User: I have a nanobody designed against Elongin-B. How does it sit on its target?

Target sequence: MYVFLTIRRHKTTIFTDAKDSNTLFELKRIVEGILKRPPDKQQMYKDDQLLDHGKTLGECGFTSQTARPQAPATVGLAFRADEAFETLKI

Starting design: EVQLVESGGGLVQTGGSLRLSCTASGSTSSLRIMGWYRQVPGTQYELVAGITLGGYTVYEDSVKGRFTISRDNAKNTLYLQMNSLKPEDTGMYYCAGILRGGRSWSWGQGTQVTVSS

Here is the predicted structure of the unmutated complex.
């Protein structure tokens, strides 16, 4: 099943789809291709909850009913700066 | 493989309009989502607008009401109509497409948009 996502960091937004069987790590690879930050420098969030990059999108609660093309779900994104990740900002 | 080629950028005064085009070639049936992204050098890429195969759109807040994304699936062409341009809209504009299954992205070479005050 496809899910539709906006991945947001500050003013930056990426609009993408994925299968609910895809992992968060695979989503971080998409971000790497666009924003040039490797997955180990990324953290992803759903509703301020840090997501485990080894879990699938479905396991993180993204479903085809809640992440629709007309109303995509939001994934929060933070990058690592030196020794700490930045504060999440949507 | 999908190749994307942008056109339509240029120099325009504040308040002016431009229309960007992006023509896709190759395995275009695999393009589910397309979008326009922009970057001022030294900054992060910003989504400007995105569109699904079914025609649903998303817009960055700063361009809502001024920019319109559309696609012509028969011609494999993506458009961005940019009205009421501001100096803050200056940047390199990229057409991007997501291949079926989300496993790869195709990007164009970019087209420069410069809005003078």
């Amino acid at each position: 099943m496809y899910v539709f996502l906006t991945i947001r960091r500050h003013k930056t937004t990426i609009f993408t789809d994925a299968k609910d069987s895809n992992t968060l790590f695979e989503l971080k690879r998409i971000v790497e291709g666009i924003l040039k930050r490797p997955p180990d420098k990324q953290q992803m969030y759903k509703d301020d909850q840090l997501l485990d990059h080894g879990k699938t999108l479905g396991e993180c609660g993204f479903t085809s009913q809640t992440a629709r093309p007309q109303a995509p779900a939001t994934v929060g994104l933070a990058f690592r700066a030196d020794e700490a990740f930045e504060t999440l900002k949507i | 493989e999908v190749q994307l080629v942008e056109s339509g950028g240029g120099l325009v005064q504040t308040g002016g309009s431009l229309r960007l085009s992006c023509t896709a070639s190759g395995s275009t049936s695999s393009l589910r989502i397309m979008g326009w992204y922009r970057q001022v050098p030294g900054t992060q890429y910003e989504l400007v607008a995105g569109i699904t195969l079914g025609g649903y759109t998303v817009y960055e807040d700063s361009v809502k009401g001024r920019f319109t994304i559309s696609r012509d699936n028969a011609k494999n062409t993506l458009y961005l109509q940019m009205n009421s341009l501001k100096p803050e809209d200056t940047g390199m504009y990229y057409c991007a497409g997501i291949l079926r299954g989300g496993r790869s992205w195709s990007w164009g070479q970019g087209t420069q948009v410069t809005v003078s005050s």

Advisor: The structures and binding effects here are all computed, with no experimental measurements behind them.

The binder lies across the target's strands, with I33 in CDR1 and T52 and V58 in CDR2 gathered around target F15. Binder R32 forms a salt bridge with target D17, and binder Y56 rests on the target's P69–Q70 loop. In CDR3, W105 meets target I14 and the helix residues I30 and I34. The framework's Y37 and Y45 add hydrogen bonds along the target strand.

User: With that as the template, would G50→E count as an affinity-maturing change?

Advisor: No, it is predicted to erode affinity. G50, in CDR2, only grazes target F15, and with glutamate there is no reliable pose. A charge probably sits poorly beside that nonpolar ring.

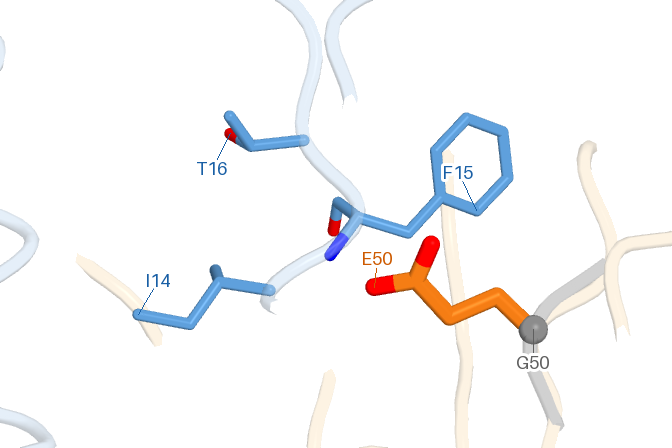
G50→E laid onto the template's pose near target I14, F15 and T16, with the old residue gray, the new one orange and the target's blue. Here and below, any dashes link polar atoms that lie close in one sampled model; a bond that most other predictions lack is treated as absent in the text.

User: Would the G50→M variant bind less well than the template?

Advisor: Yes, less well in the prediction, again without a dependable pose. Methionine is uncharged, so the shared problem may be lack of room beside target F15.

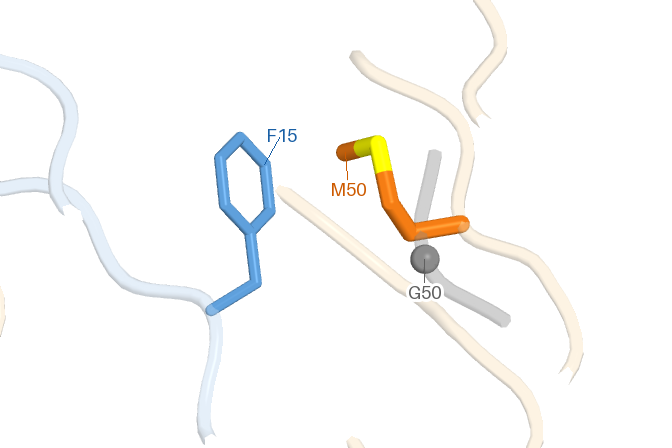
G50→M beside target F15.

User: Say we make T52→F + Y56→A + W105→H. Gain, loss, or no real change?

Advisor: A predicted loss, with the binder's placement uncertain. Phenylalanine may crowd target F4 and F15, alanine removes the ring lying on target P69 and Q70, and histidine is more polar against the target's isoleucines. Any could be responsible.

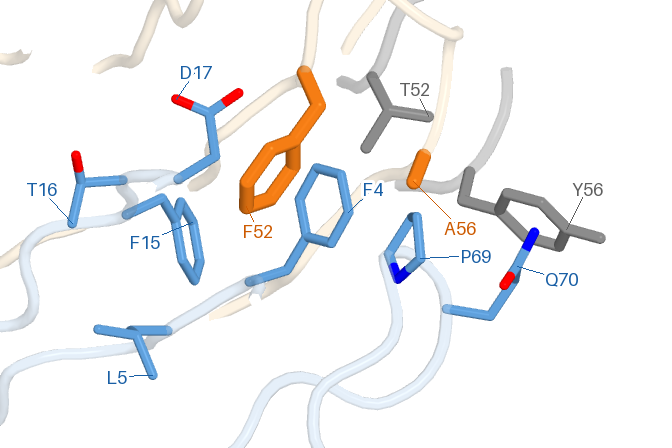
T52→F + Y56→A near target F4, F15, P69 and Q70.

User: Would R32→L + G50→P + I51→M mature affinity?

Advisor: No, computed affinity falls, and no clear pose emerges. Leucine cannot keep the salt bridge to target D17, while proline may distort the binder strand where G50 and I51 skim target F15.

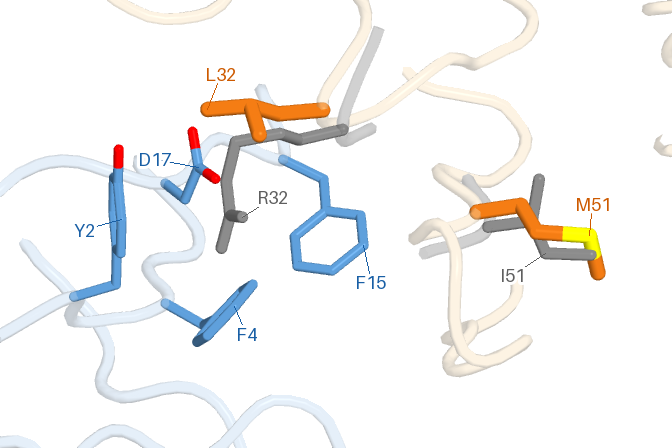
R32→L + I51→M laid onto the template's pose near target Y2, F4, F15 and D17.

User: Would I33→V + G50→N + G102→D bind less well?

Advisor: Yes, it is expected to, and its pose is unresolved. It trims a side chain lying on the target's strands and replaces glycines that brush target F15 and I30 with polar residues. The single changes at binder position 50 make asparagine a suspect.

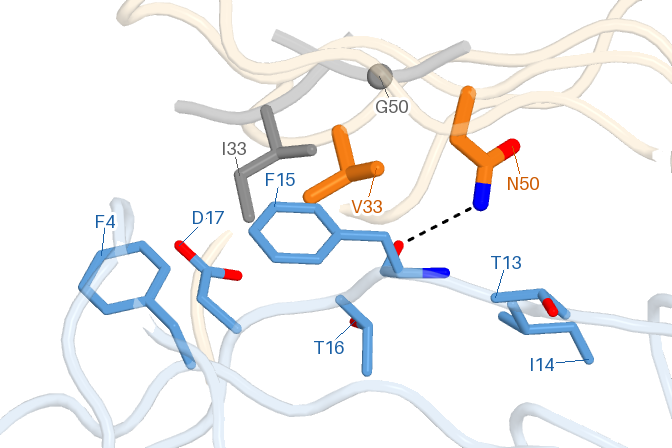
I33→V + G50→N near target F4, F15, T16 and D17.

User: Suppose we introduce I33→V + R103→L + W105→F. Gain, loss, or neither?

Advisor: A predicted gain, and this variant becomes the template. In CDR3, R103 has no stable contact, whereas L103 lies against target N22, E26 and I30. Binder F105 keeps target I30 and I34 and trades I14 for G33, while binder V33 retains isoleucine's partners. Added nonpolar packing on the helix is a plausible cause, though no change is isolated.

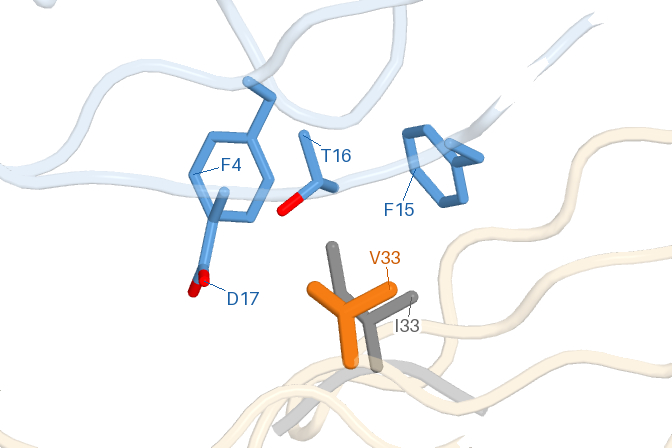
I33→V against target F4, F15, T16 and D17.

User: Is V33→S + G50→D + F105→W affinity-maturing?

Advisor: No, predicted affinity drops sharply, with no trustworthy pose. Serine offers less nonpolar surface to target F4 and F15, and aspartate brings charge beside that same F15. Their effects cannot be separated from tryptophan's return.

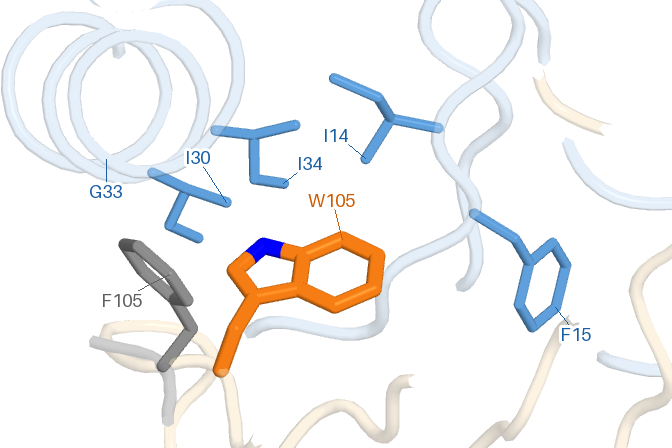
F105→W near target I14, I30, G33 and I34.

User: Would L103→H bind less well than the template?

Advisor: Yes, modelled binding weakens. Histidine gives up target N22 and E26 and only brushes I30. Binder F105 also loses target I30, and binder Q44 its hydrogen bond to target T12. Leucine seems to fit this helix face better than a polar ring.

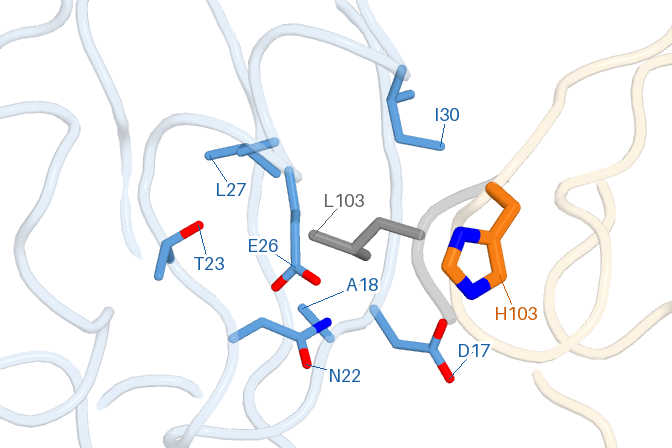
L103→H near target N22, E26 and I30.

User: Say we put in Y56→L. Gain, loss, or no real change?

Advisor: A large predicted loss. This CDR2 tyrosine lies on target P69 and Q70, and with leucine the binder has no convincing placement. Aromatic rings stack well on proline, which a branched side chain probably cannot mimic.

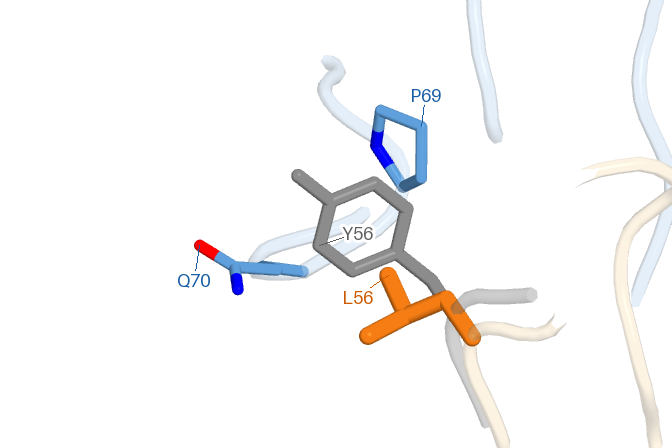
Y56→L beside target P69 and Q70.

User: Would G102→S be a maturing change?

Advisor: Yes, predicted affinity improves, and S102 joins the template. Neither residue holds a steady target contact, so direct contacts do not explain it. Elsewhere, binder T52 gains target P69 and binder F105 gains target I14, while binder I98 loosens from target T16. Serine may shift the shape of CDR3.

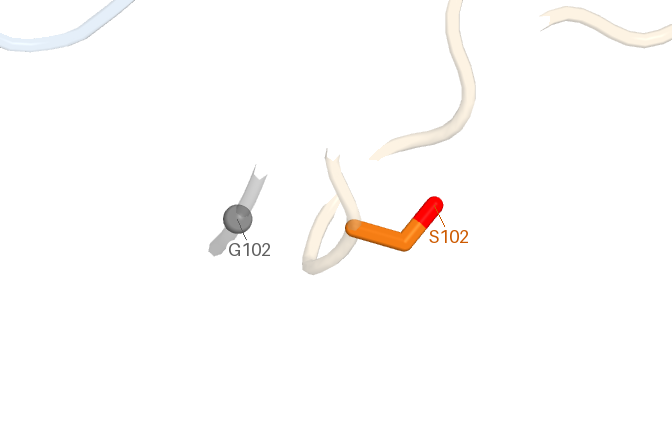
G102→S, with no target residue close enough to draw.

User: Would Y56→F + L103→M + F105→G bind less well?

Advisor: Yes, far less well by prediction. Binder F56 still meets target P69 and Q70, and binder M103 keeps target E26 and I30. Glycine, however, removes the ring spanning target I14, T16, I30 and I34. That looks like the main cost, though it is not tested alone.

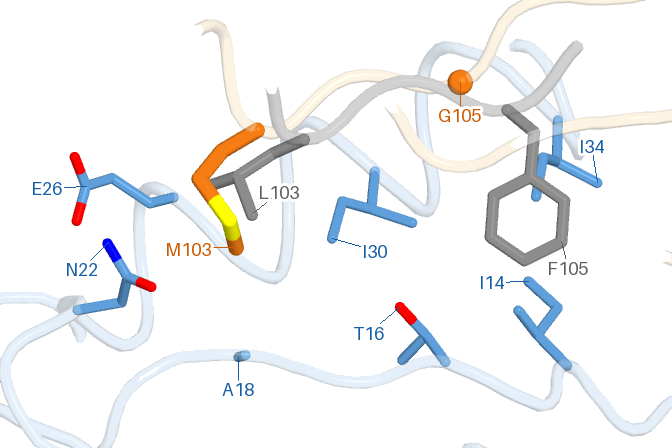
L103→M + F105→G near target I14, E26, I30 and I34.

User: And I51→Q + Y56→A + V58→S: gain, loss, or neither?

Advisor: A large computed loss, leaving no credible pose. CDR2 sheds its ring against target P69 and Q70 and becomes more polar beside target F15 and P72. Both probably weaken its packing.

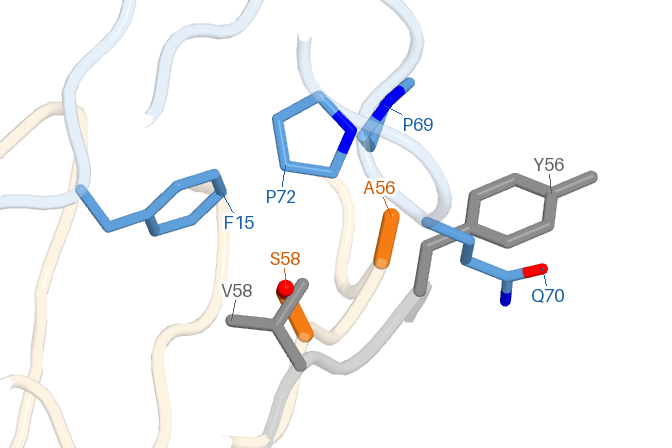
Y56→A + V58→S near target F15, P69, Q70 and P72.

User: Does G50→D + I51→L + F105→Y mature affinity?

Advisor: No, it is predicted to erode affinity severely, and the pose is uncertain. Tyrosine adds a hydroxyl near the target's isoleucines, but aspartate beside target F15 could be damaging enough, so this says little about the other changes.

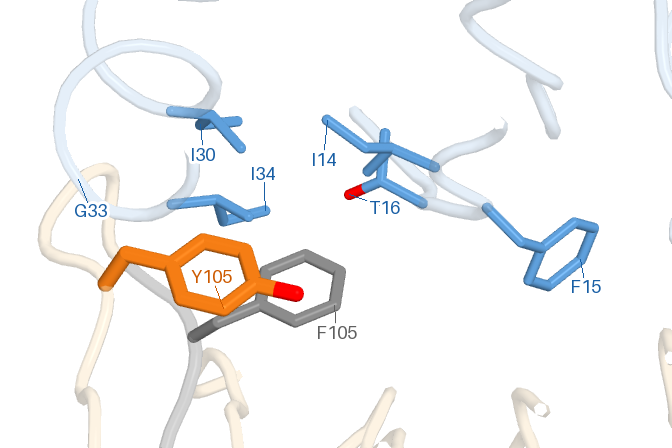
F105→Y near target I14, T16, I30 and I34.

User: Would L31→F + V58→I + I98→P bind less well?

Advisor: No, it is predicted to bind better, and all three enter the template. In CDR3, P98 settles against target T16, which I98 only skims, and may stiffen the loop. Binder I58 keeps target F15 but loses P72, and position 31 in CDR1 has no steady contact either way. Binder R32 gains a hydrogen bond to target Y2, while binder Q44 loses one to target T12 and binder L103 leaves target N22. The credit cannot be assigned to one change.

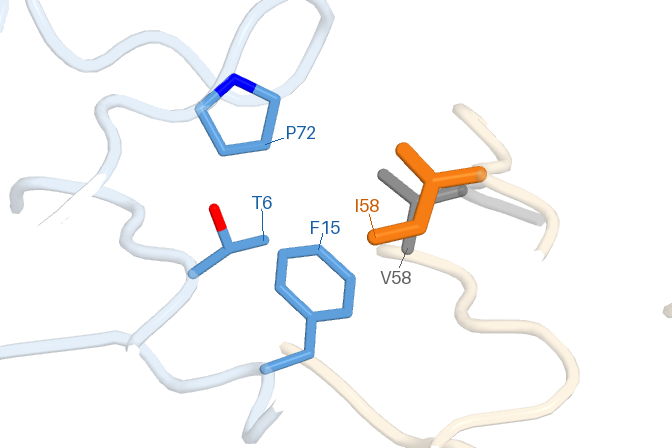
V58→I near target T6, F15 and P72.

User: Say we engineer in V33→I + L103→R + F105→W. Gain, loss, or no real change?

Advisor: A predicted loss. With these starting residues restored, binder I33 keeps the same partners, but R103 hardly reaches target I30, and binder W105 trades target I30 for F15. Binder P98 also loses target T16. This again suggests that covering the helix matters.

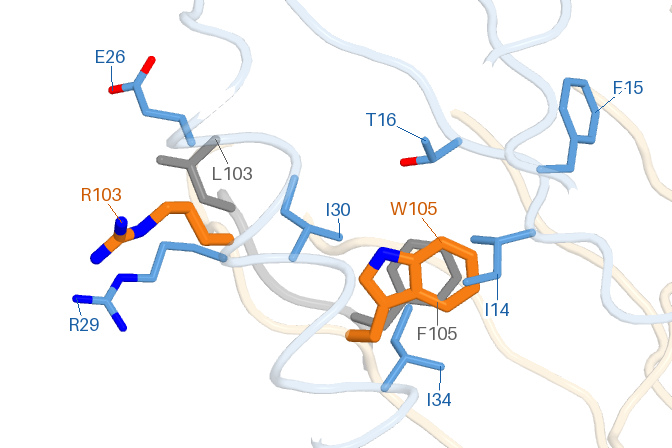
L103→R + F105→W near target I14, F15, E26, I30 and I34.

User: Would R32→K + I51→L + T52→V count as maturing?

Advisor: No, computed affinity declines. Binder L51 and V52 keep their predecessors' contacts, but K32 retains only target F4, losing the salt bridge to D17 and the hydrogen bond to Y2. Positive charge alone apparently cannot replace arginine's broad, hydrogen-bonding tip.

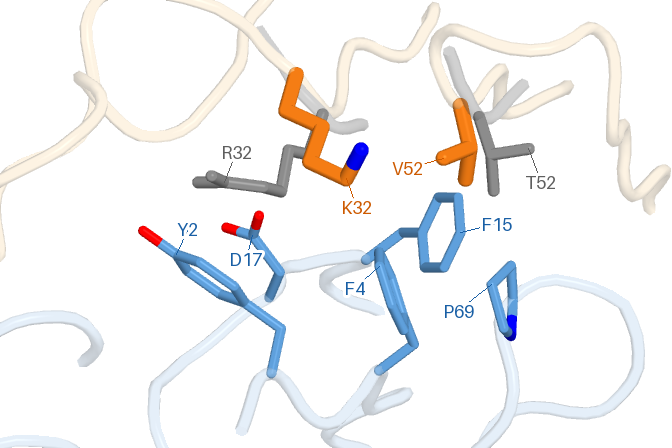
R32→K + T52→V near target Y2, F4, F15, D17 and P69.

User: Would P98→Y bind less well than the template?

Advisor: Yes, much less well in the prediction. Tyrosine contacts target I30 instead of T16, and binder F105 loses both of those partners. The bulky ring seems to displace a useful neighbor.

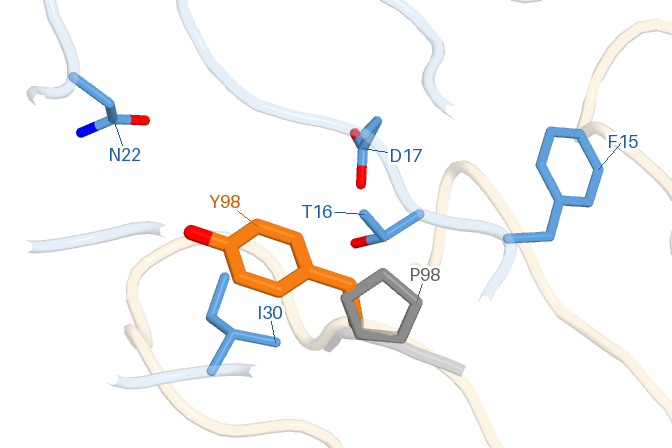
P98→Y near target T16, D17 and I30.

User: What about I58→N + P98→L + L99→I: gain, loss, or neither?

Advisor: A modelled loss. Binder N58 still meets target F15, but with a polar side chain, and binder L98 touches target D17 instead of T16. Binder position 99 has no steady contact before or after. Poorer nonpolar packing or a looser CDR3 could explain it.

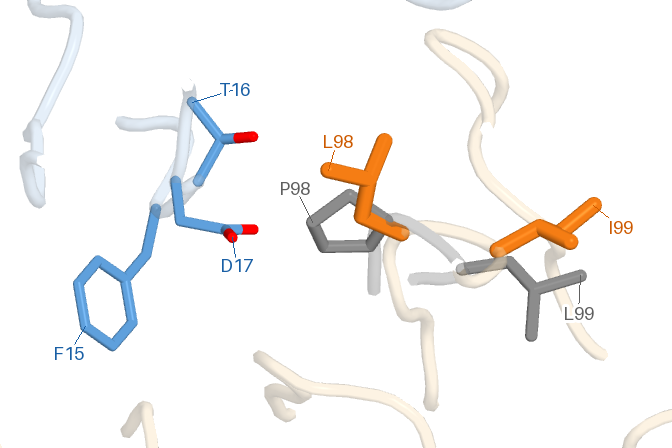
P98→L + L99→I near target F15, T16 and D17.

User: Would G50→S + T52→S + L103→Y mature affinity?

Advisor: No, predicted affinity erodes despite new contacts. Binder S50 rests on target F15, binder S52 hydrogen-bonds to the backbone of target P69, and binder Y103 bonds to target E26 but leaves I30. Meanwhile, framework Y37 and Y45 lose their hydrogen bonds to target F15 and T12 and meet target I34 instead. The binder appears to slip from its alignment along the strand.

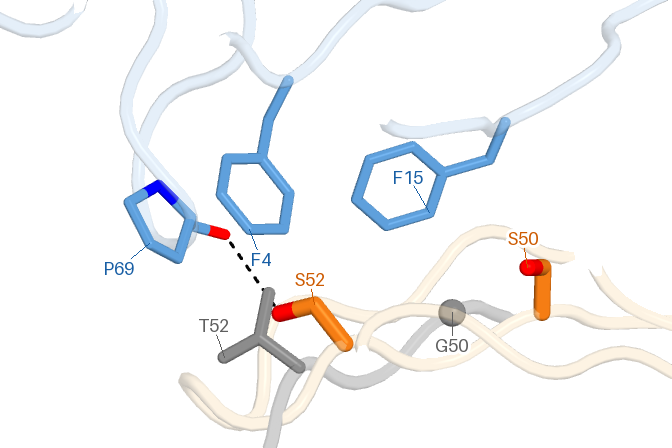
G50→S + T52→S near target F4, F15 and P69.

User: Which design comes out best overall?

Advisor: The current template: EVQLVESGGGLVQTGGSLRLSCTASGSTSSFRVMGWYRQVPGTQYELVAGITLGGYTIYEDSVKGRFTISRDNAKNTLYLQMNSLKPEDTGMYYCAGPLRGSLSFSWGQGTQVTVSS

It carries L31→F + I33→V + V58→I + I98→P + G102→S + R103→L + W105→F. It is predicted to bind far better than the start, with moderate confidence in the modelled interface.

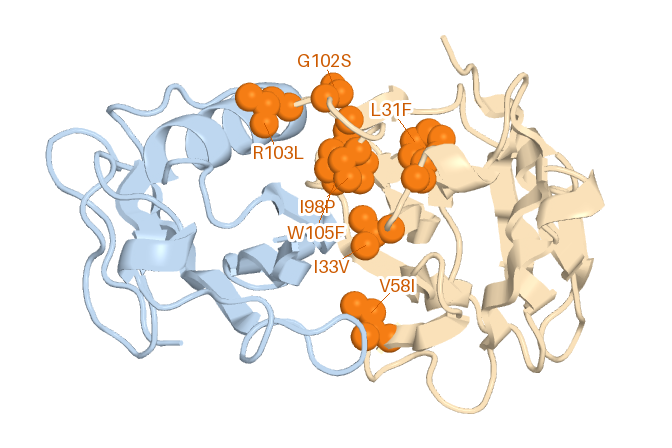
The final complex, with the target pale blue, the binder pale orange and side chains that differ from the start as orange spheres.

User: So what does this target want from a binder?

Advisor: On the strands, the predictions favor compact side chains around target F15, supplied by binder V33, T52 and I58, with glycine at 50. They favor an aromatic ring at binder position 56 against target P69 and Q70, arginine at 32 for target D17 and Y2, and intact hydrogen bonds from framework Y37 and Y45.

Toward the helix, they favor binder L103 on target E26 and I30, and binder F105 bridging target I14, T16, I30 and I34. Binder P98 and S102 may help shape that loop. Several of these preferences rest on grouped changes and are correspondingly less certain.

In the binder, the predictions argue against adding a side chain at 50, removing the ring at 56 or 105, placing a bulky ring at 98, or putting a charged residue or polar ring at 103.